Interviewer: The target is a cytochrome b5 heme-binding domain-containing protein from Panpulmonata.

Target sequence: MFKFFAFLFIVNFTTLSVHAKYKLKEVNVVSNGKPVRIFTAAELKSYDGSNEKEPIYMGIKGVVFDVTEGKRFYGKDASYNALVGIDSTRAVAKMSLEPEDLTSDVTGLEDTHLKALDDTFEGTYMAKYPVVGYMDYLVEKYPEKFANLETVTKVEL

Starting minibinder: EEEVQREAEKIIKFIAELLPGFSEEEVREAFAYLQENNAEFKELVLRFLMAVNEPPEKKRKMLAELAEGMAEVIRRNLREVRRALGGG

The predicted pose of the binder on its target:
């Protein structure tokens, strides 16, 4: 569209590079000398605000945040409760509360949504909420980031 | 797109009603500044964008809660906001 002028001169030589996709930034795993807590989806579900004696947790990019301080919006019966107790990566990327977007799956998202996800992850959640652990699928995806770390689950606690 | 702009103008009016020392234009400028510079406000903007597509009754409640939250962030950051607006 706005690149039509460049399109006319580059098509024959650079078309292979025109479609470079945005790559999500990799998560940094931080231990601070303590065991790293690993969550399954089933375990994370119990932190959905339904038990007032438990904190409220939310997953984004496989990082689990303690969003209890935001319970006005995330708590039981609050407007954004659907985002907690799960990994809401897709919902955050798309800025959506639609049921089909309440998942960690970013397959098929446009580069603008992936960029928005990284911006929100760093600018809001990493900036505002404590990290309490990581989703088990991150261990599977990046085993090297966990290889030399002591890890723990709720059963082991 | 047009729906997001309409709802943004509504929430600016709600915020201005909660901030007697701010005109709507000053609220708009504070909004623009804080969405780039304040993590709490960025989260409120994310929630606003999620709310825009909700059914009317739910949306109205969500936007009212957001306007209160946004006004509170402006109040808590008043000096920073006034400096950014050029001498408030």
């Amino acid at each position: 569209m706005f690149k039509f002028f460049a399109f006319l001169f580059i098509v024959n030589f650079t078309t292979l590079s025109v479609h470079a996709k945005y790559k999500l930034k990799e998560v940094n795993v931080v231990s601070n000398g303590k065991p790293v807590r690993i969550f399954t989806a089933a375990e994370l579900k119990s932190y959905d605000g339904s038990n007032e004696k438990e904190p409220i947790y939310m997953g984004i990019k496989g990082v689990v945040f303690d969003v209890t301080e935001g319970k006005r919006f995330y708590g039981k019966d609050a407007s954004y409760n659907a985002l907690v107790g799960i990994d809401s990566t897709r919902a955050v990327a798309k800025m959506s509360l639609e049921p089909e977007d309440l998942t960690s799956d970013v397959t098929g998202l446009e580069d603008t949504h992936l960029k928005a996800l990284d911006d929100t992850f760093e600018g809001t959640y990493m900036a505002k909420y404590p990290v309490v652990g990581y989703m088990d699928y991150l261990v599977e995806k990046y085993p090297e980031k966990f290889a030399n770390l002591e890890t723990v689950t709720k059963v082991e606690l | 797109e047009e729906e997001v702009q309409r709802e943004a103008e509504k929430i600016i009016k709600f915020i201005a009603e909660l901030l007697p020392g701010f005109s709507e234009e000053e609220v708009r400028e504070a909004f623009a500044y804080l969405q780039e510079n304040n993590a709490e406000f960025k989260e409120l903007v994310l929630r606003f964008l999620m709310a825009v597509n909700e059914p009317p009754e739910k949306k109205r409640k969500m936007l009212a809660e957001l306007a209160e939250g946004m006004a509170e962030v402006i109040r808590r950051n008043l000096r920073e906001v006034r400096r950014a607006l050029g001498g408030g």

Designer: All the structures and binding outcomes here come from computation, not measurement.

Interviewer: Up, down, or flat: how does the binder mutation N53K affect binding?

Designer: Up, in the prediction. On binder helix 3, N53 has no steady target contact. The longer lysine hydrogen-bonds to the backbone of target K94 and M95, so its reach probably adds an anchor. This variant becomes the running best.

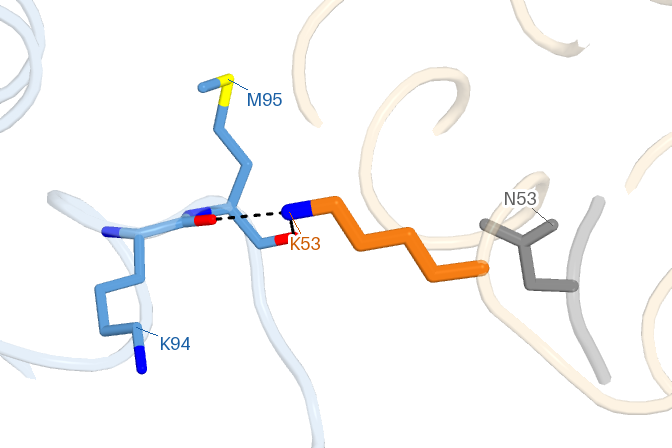
N53K is shown with the old side chain in gray, the new one in orange, and target K94 and M95 in blue. Here and below, any dashes link polar atoms that lie close in one sampled model; the text goes by what most predictions agree on, which may be fewer bonds.

Interviewer: Does E65L leave the target bound more firmly than the running best does?

Designer: No, less firmly, as modelled. On helix 4, E65 hydrogen-bonds to target S79, whereas leucine rests against target F73. The pose shifts, and binder A32 loses target F4. The new nonpolar contact apparently cannot repay those losses, so E65 stays.

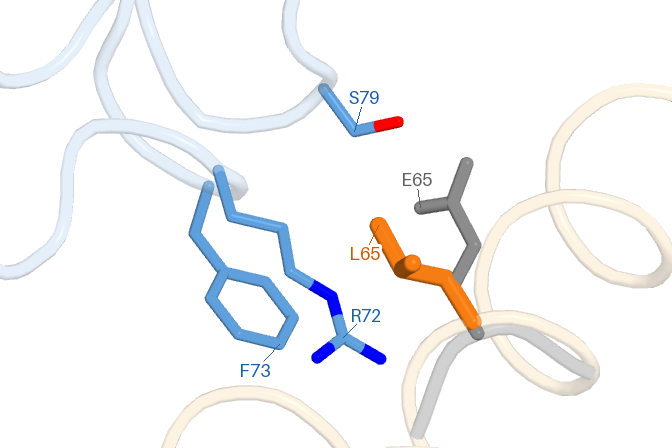
E65L is shown with target R72, F73 and S79.

Interviewer: Should E36M together with G69D be avoided?

Designer: No, the pair boosts predicted binding, and both carry forward. Position 36, on helix 2, has no steady target contact before or after. On helix 4, G69 only grazes target R72, while aspartate forms a salt bridge with it. The binder also repositions, with L49 gaining target F13 and L44 losing target F73, among other changes. The bridge is a plausible cause, but this variant cannot separate the two mutations.

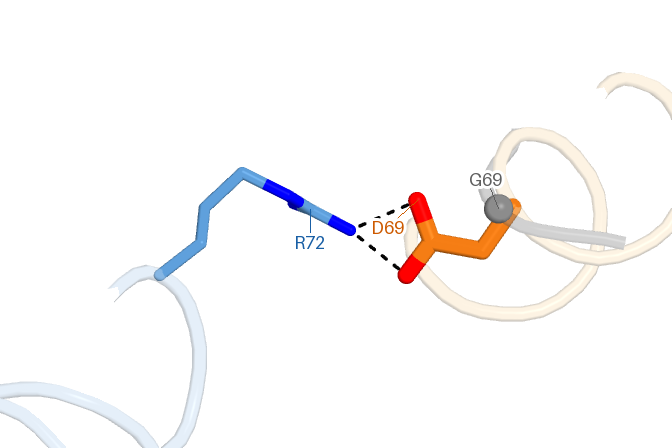
G69D is shown with target R72.

Interviewer: Does binding survive D69N intact?

Designer: No, it is predicted to weaken. Asparagine is about the size of aspartate but uncharged, and the salt bridge gives way to faint contact with target R72 and F73. Binder L49 also loses target F13. This suggests that the negative charge matters, and D69 stays.

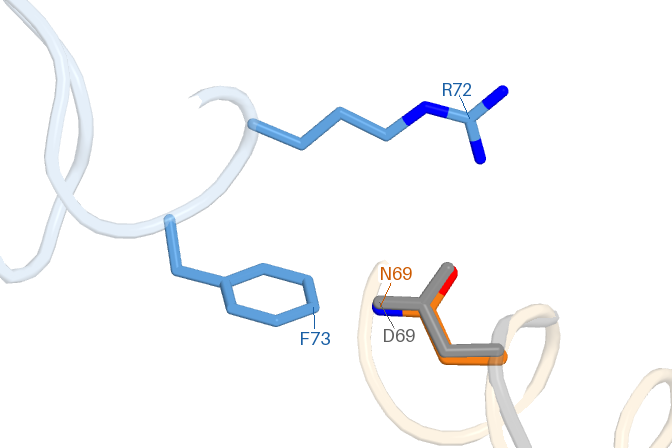
D69N is shown with target R72 and F73.

Interviewer: Does E43D with L66Q compromise binding relative to the running best?

Designer: Yes, severely, in the prediction, so neither is kept. On helix 3, E43 lies against target F73, T124 and Y129, hydrogen-bonds to Y74 and Y129, and forms a salt bridge with K128. The shorter aspartate keeps the bridge and the Y129 hydrogen bond but loses F73 and Y74. On helix 4, L66 skims target Y80, and glutamine puts a polar group at the edge of that ring and F73. Either mutation could contribute to the drop.

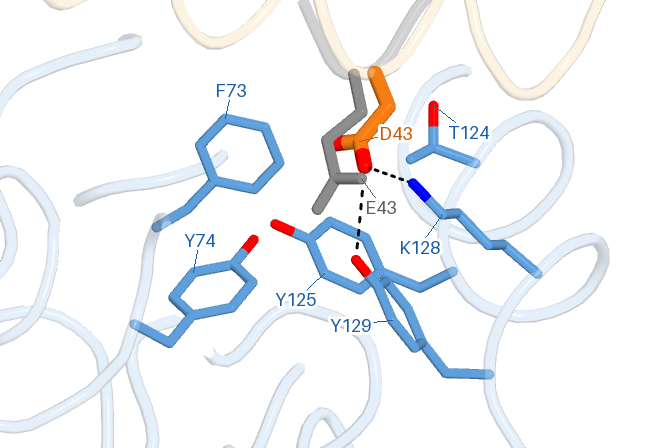
E43D is shown with target F73, Y74, T124, Y125, K128 and Y129.

Interviewer: Rate L49M with K53L: helps, hurts, or neutral?

Designer: Hurts, by a large computed margin, and both are dropped. On helix 3, methionine keeps L49's contact with target M95 but loses F13. Leucine at 53 has no side-chain donor for the backbone of target K94 and M95, and only brushes M95. The pose also shifts. The lost hydrogen bonds are a likely cost, though L49M may share the blame.

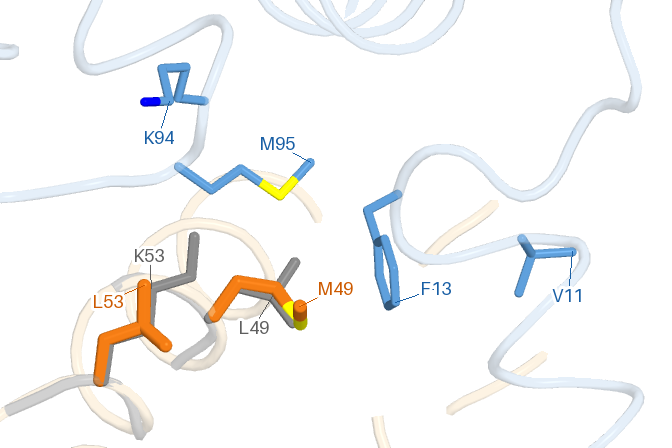
L49M and K53L are shown with target V11, F13, K94 and M95.

Interviewer: Up, down, or flat for R47L?

Designer: Predicted binding goes up. On helix 3, R47 sits against target F73 and Y80, but its positive charge is close to target R72. Leucine keeps both aromatic contacts and the backbone hydrogen bond to Y80, while binder L44 and D69 gain contact with target F73. Removing repulsion while preserving packing probably explains the gain. L47 joins the running best.

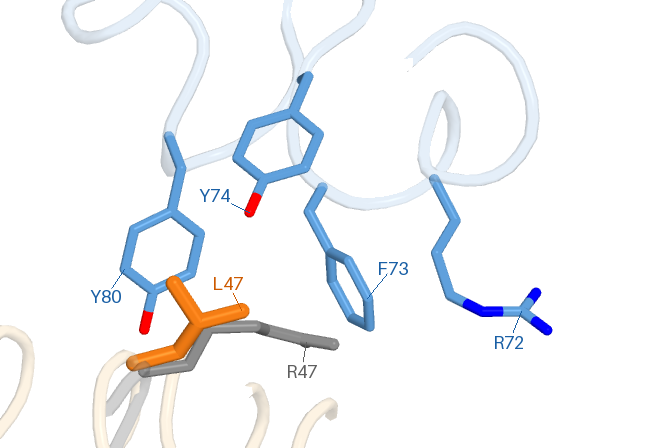
R47L is shown with target R72, F73, Y74 and Y80.

Interviewer: Is the target held more firmly with L66V?

Designer: No, about as firmly, as modelled. Both side chains only skim target F73 and Y80, so shortening this one seems to cost little. In the shifted pose, binder D69 gains packing against target R72, while binder E43 loses target F73. L66 stays.

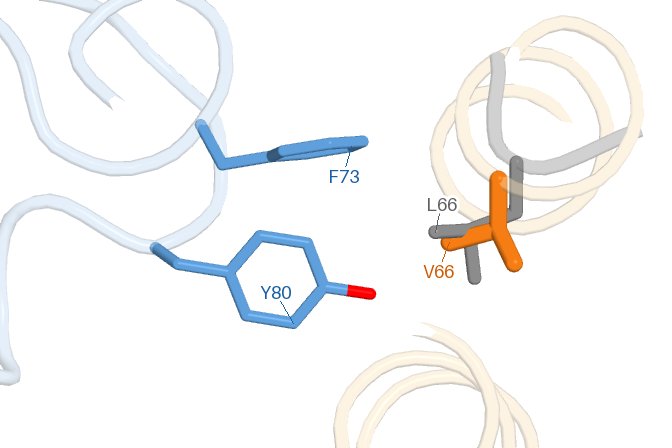
L66V is shown with target F73 and Y80.

Interviewer: Should M36N be avoided?

Designer: Not necessarily; it is predicted to be neutral. Neither residue contacts the target steadily. The pose shifts, bringing binder R28 onto target M1 and binder F31 onto target F4, without net benefit. M36 stays, though methionine appears unnecessary here.

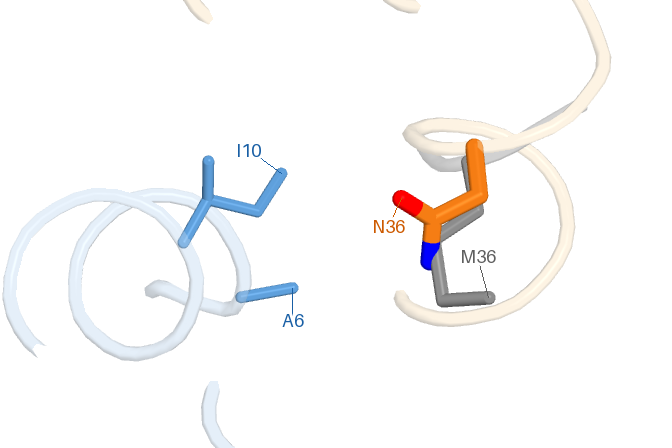
M36N is shown with target A6 and I10.

Interviewer: Does binding survive E25W intact?

Designer: Yes, intact, by the prediction. On helix 2, E25 rests against target K3, while tryptophan finds no steady partner. That contact seems dispensable, but nothing is gained, so E25 remains.

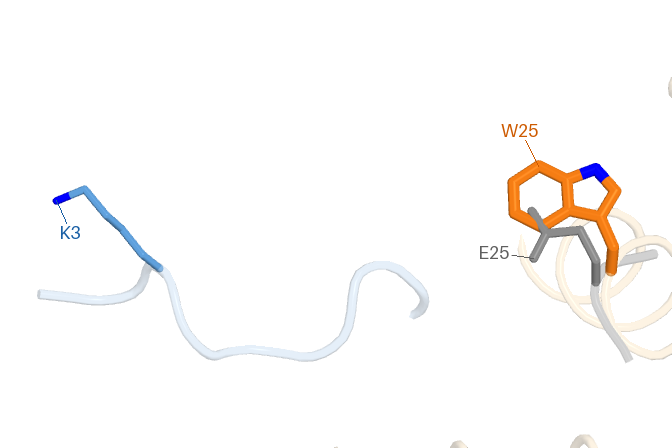
E25W is shown with target K3.

Interviewer: Does L46D compromise binding?

Designer: No, its computed binding roughly matches the running best. On helix 3, L46 lies against target M95 and Y125. Aspartate keeps M95, trades Y125 for T120, and hydrogen-bonds to T124. Binder M50 gains target V92, while binder K42 and D69 lose their packing against target G123 and F73, respectively. The new contacts may offset the usual cost of replacing a packed leucine with a charge. L46 stays.

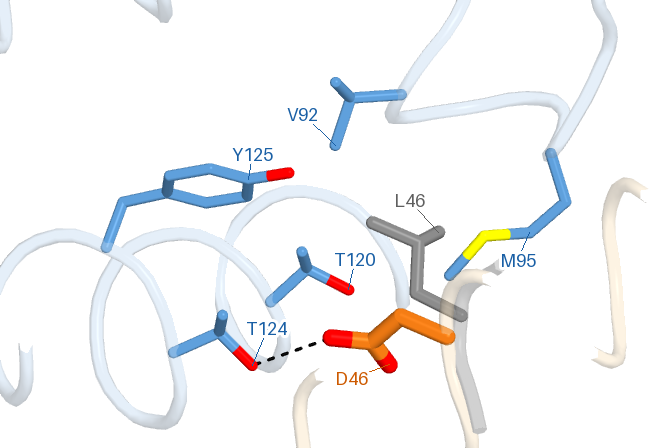
L46D is shown with target V92, M95, T120, T124 and Y125.

Interviewer: Rate E9V with E43W: helps, hurts, or neutral?

Designer: Hurts badly, in the prediction, and neither is kept. No reliable bound arrangement emerges, so the new contacts are unknown. E9, on helix 1, has no steady target contact in the running best, whereas E43 bonds to target Y74, K128 and Y129. Bulky, uncharged tryptophan is unlikely to reproduce that network, making it the likelier cause, although its effect is not isolated.

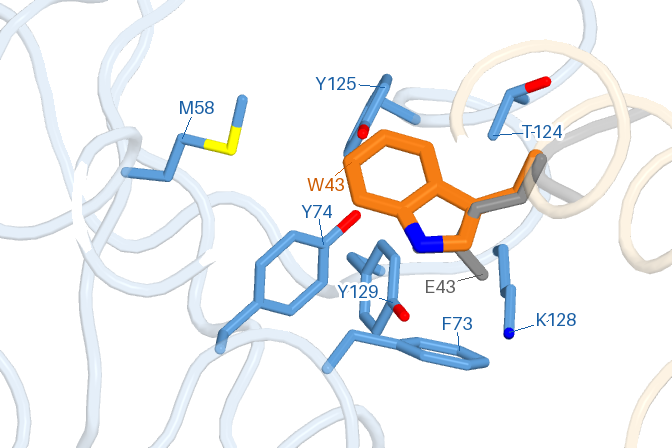
E43W, laid onto the earlier design's pose, is shown with target residues including Y74, K128 and Y129.

Interviewer: Up, down, or flat for A39Y with A51K?

Designer: Down, as computed. Both helix 3 alanines make only glancing contact. Tyrosine at 39 settles against target A127 and K128, while lysine at 51 meets target Y80 and hydrogen-bonds to the S79 backbone. The pose shifts and adds other contacts, but binder E43 loses packing against target Y74, as does binder D69 against target F73. The larger side chains may displace more useful interactions. Both alanines stay.

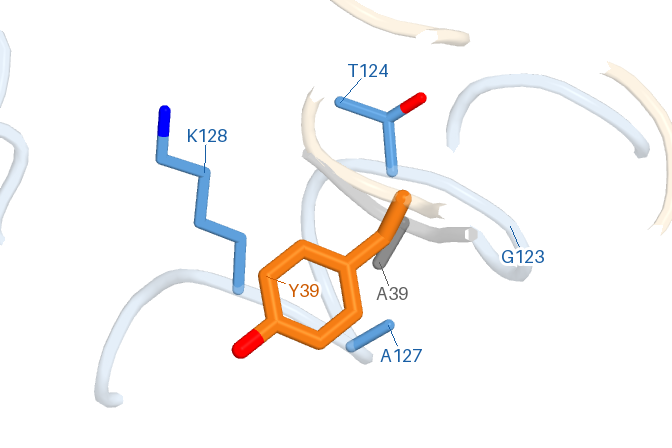
A39Y is shown with target G123, T124, A127 and K128.

Interviewer: Does E40S leave the target bound more firmly?

Designer: No, the expected hold is about the same. On helix 3, E40 hardly reaches target K128, while serine touches it and forms a hydrogen bond. The pose shifts and binder E43 loses target F73, perhaps cancelling the benefit. E40 stays.

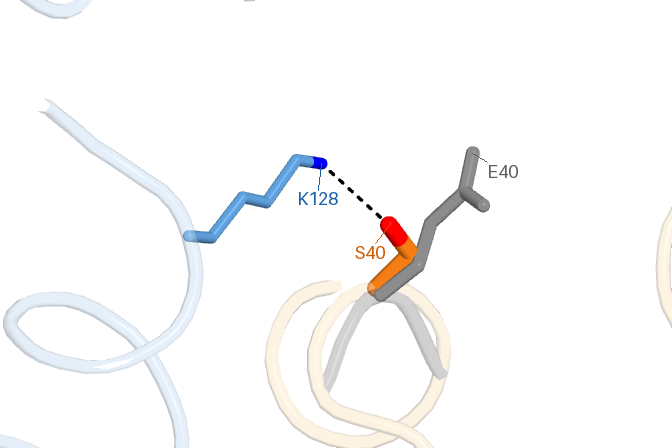
E40S is shown with target K128.

Interviewer: Should L47W with M50Q be avoided?

Designer: Yes, predicted binding drops sharply, and the binder cannot be placed with confidence. In the running best, L47 contacts target F73 and Y80, and M50, also on helix 3, nestles among target Y80, L83, M95 and L97. Tryptophan may crowd the rings, and polar glutamine may suit that hydrophobic patch poorly. Their effects cannot be separated, and neither is kept.

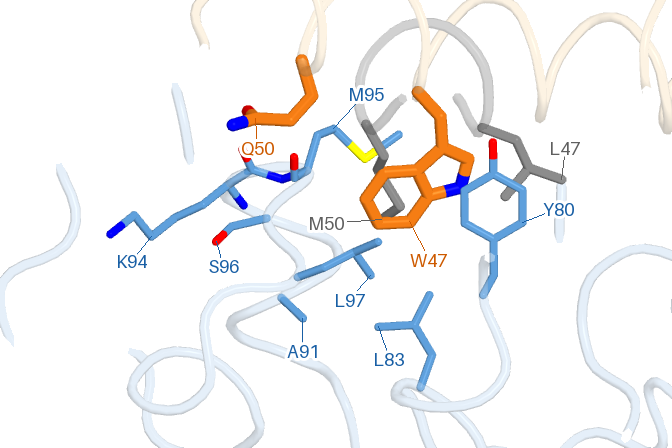
M50Q and L47W are shown with target residues including Y80, L83, M95 and L97.

Interviewer: Does binding survive E40D intact?

Designer: Yes, it is modelled as essentially unchanged. Aspartate turns a marginal contact with target K128 into a salt bridge, but the pose shifts and binder E43 loses packing against target Y74. As with serine, a closer link to that lysine seems to bring no net gain, so E40 remains.

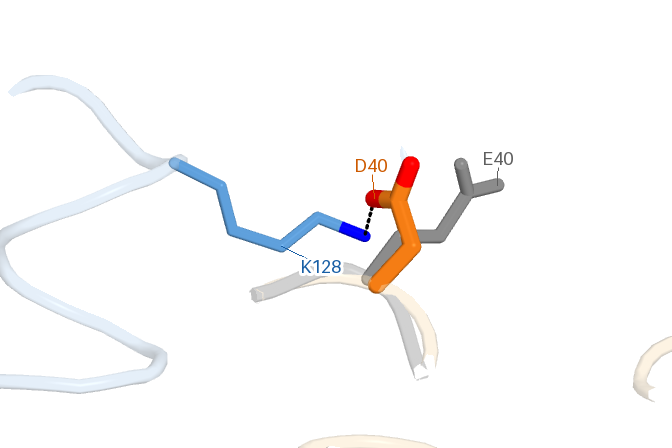
E40D is shown with target K128.

Interviewer: Does Q5E with K61R compromise binding?

Designer: No, it is predicted to match the running best. Position 5, on helix 1, has no steady target contact either way. On helix 4, K61 grazes target S79, and arginine has no lasting partner. The pose shifts, but these side chains seem to contribute little. Neither mutation carries forward.

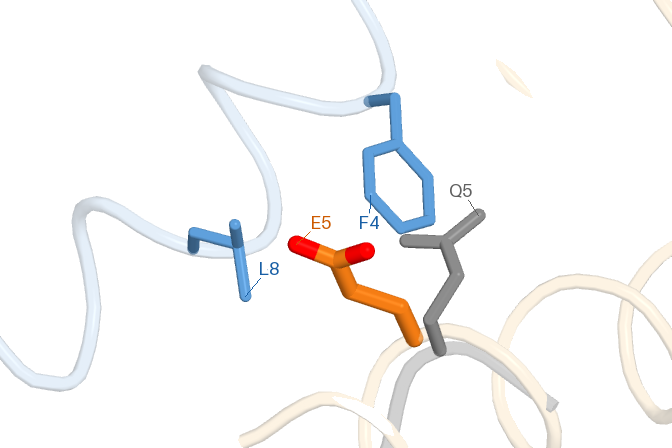
Q5E is shown with target F4 and L8.

Interviewer: Rate E9M: helps, hurts, or neutral?

Designer: Neutral, in the prediction. Neither glutamate nor methionine engages the target steadily from this helix 1 position. Nearby, binder I12 gains contact with target F4, to no clear advantage, so E9 stays.

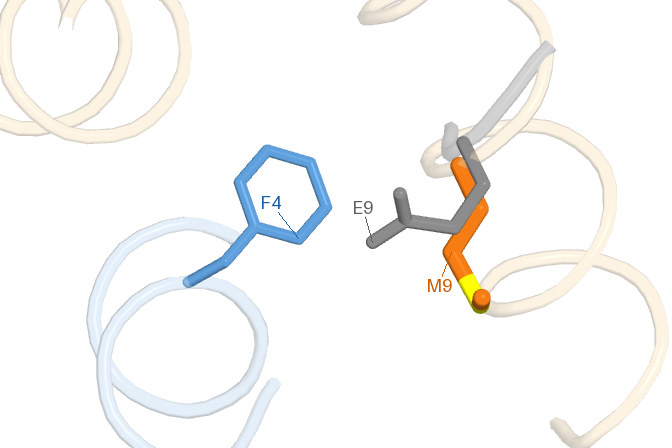
E9M is shown with target F4.

Interviewer: Which design is best overall?

Designer: The one carrying E36M, R47L, N53K and G69D. It is predicted to bind far better than the start, with a confidently modelled interface.

Its sequence: EEEVQREAEKIIKFIAELLPGFSEEEVREAFAYLQMNNAEFKELVLLFLMAVKEPPEKKRKMLAELAEDMAEVIRRNLREVRRALGGG

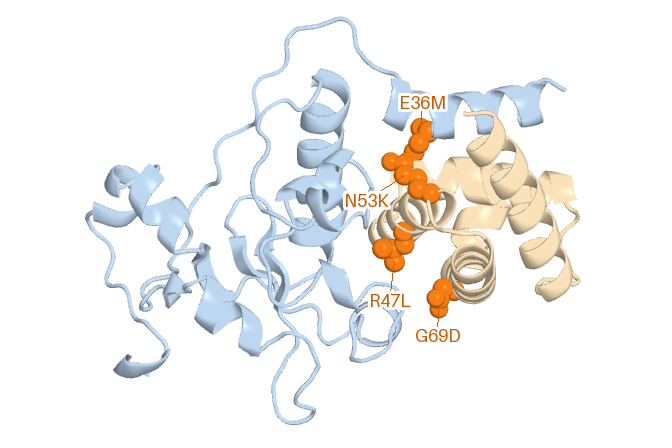
The final complex is shown with the target in pale blue, the binder in pale orange, and side chains that differ from the start as orange spheres.

Interviewer: What does this target want from a binder?

Designer: The predictions favor an interface carried by binder helix 3, with support from helix 4. At its center are nonpolar side chains: L47 against target F73 and Y80, M50 among target Y80, L83, M95 and L97, and L49 against target M95.

Around them, the predictions favor well-placed polar groups. Glutamate at binder position 43 reaches target Y74, K128 and Y129, and lysine at 53 reaches the backbone of target K94 and M95. Aspartate at 69 does better than asparagine opposite target R72, and glutamate at 65 does better than leucine near target S79. Binder positions 25, 36, 40 and 46 tolerate the replacements tried, as do 9 and 66 when changed alone.

The predictions argue against a positive charge at 47, near target R72, and against neutralizing 69. The largest drops come from paired mutations that shorten or enlarge E43, remove K53's donor, or put bulk at 47 with polarity at 50, so individual blame remains uncertain. Enlarging A39 and A51 together also does worse, which suggests that extra contacts are worth little when they disturb the central ones.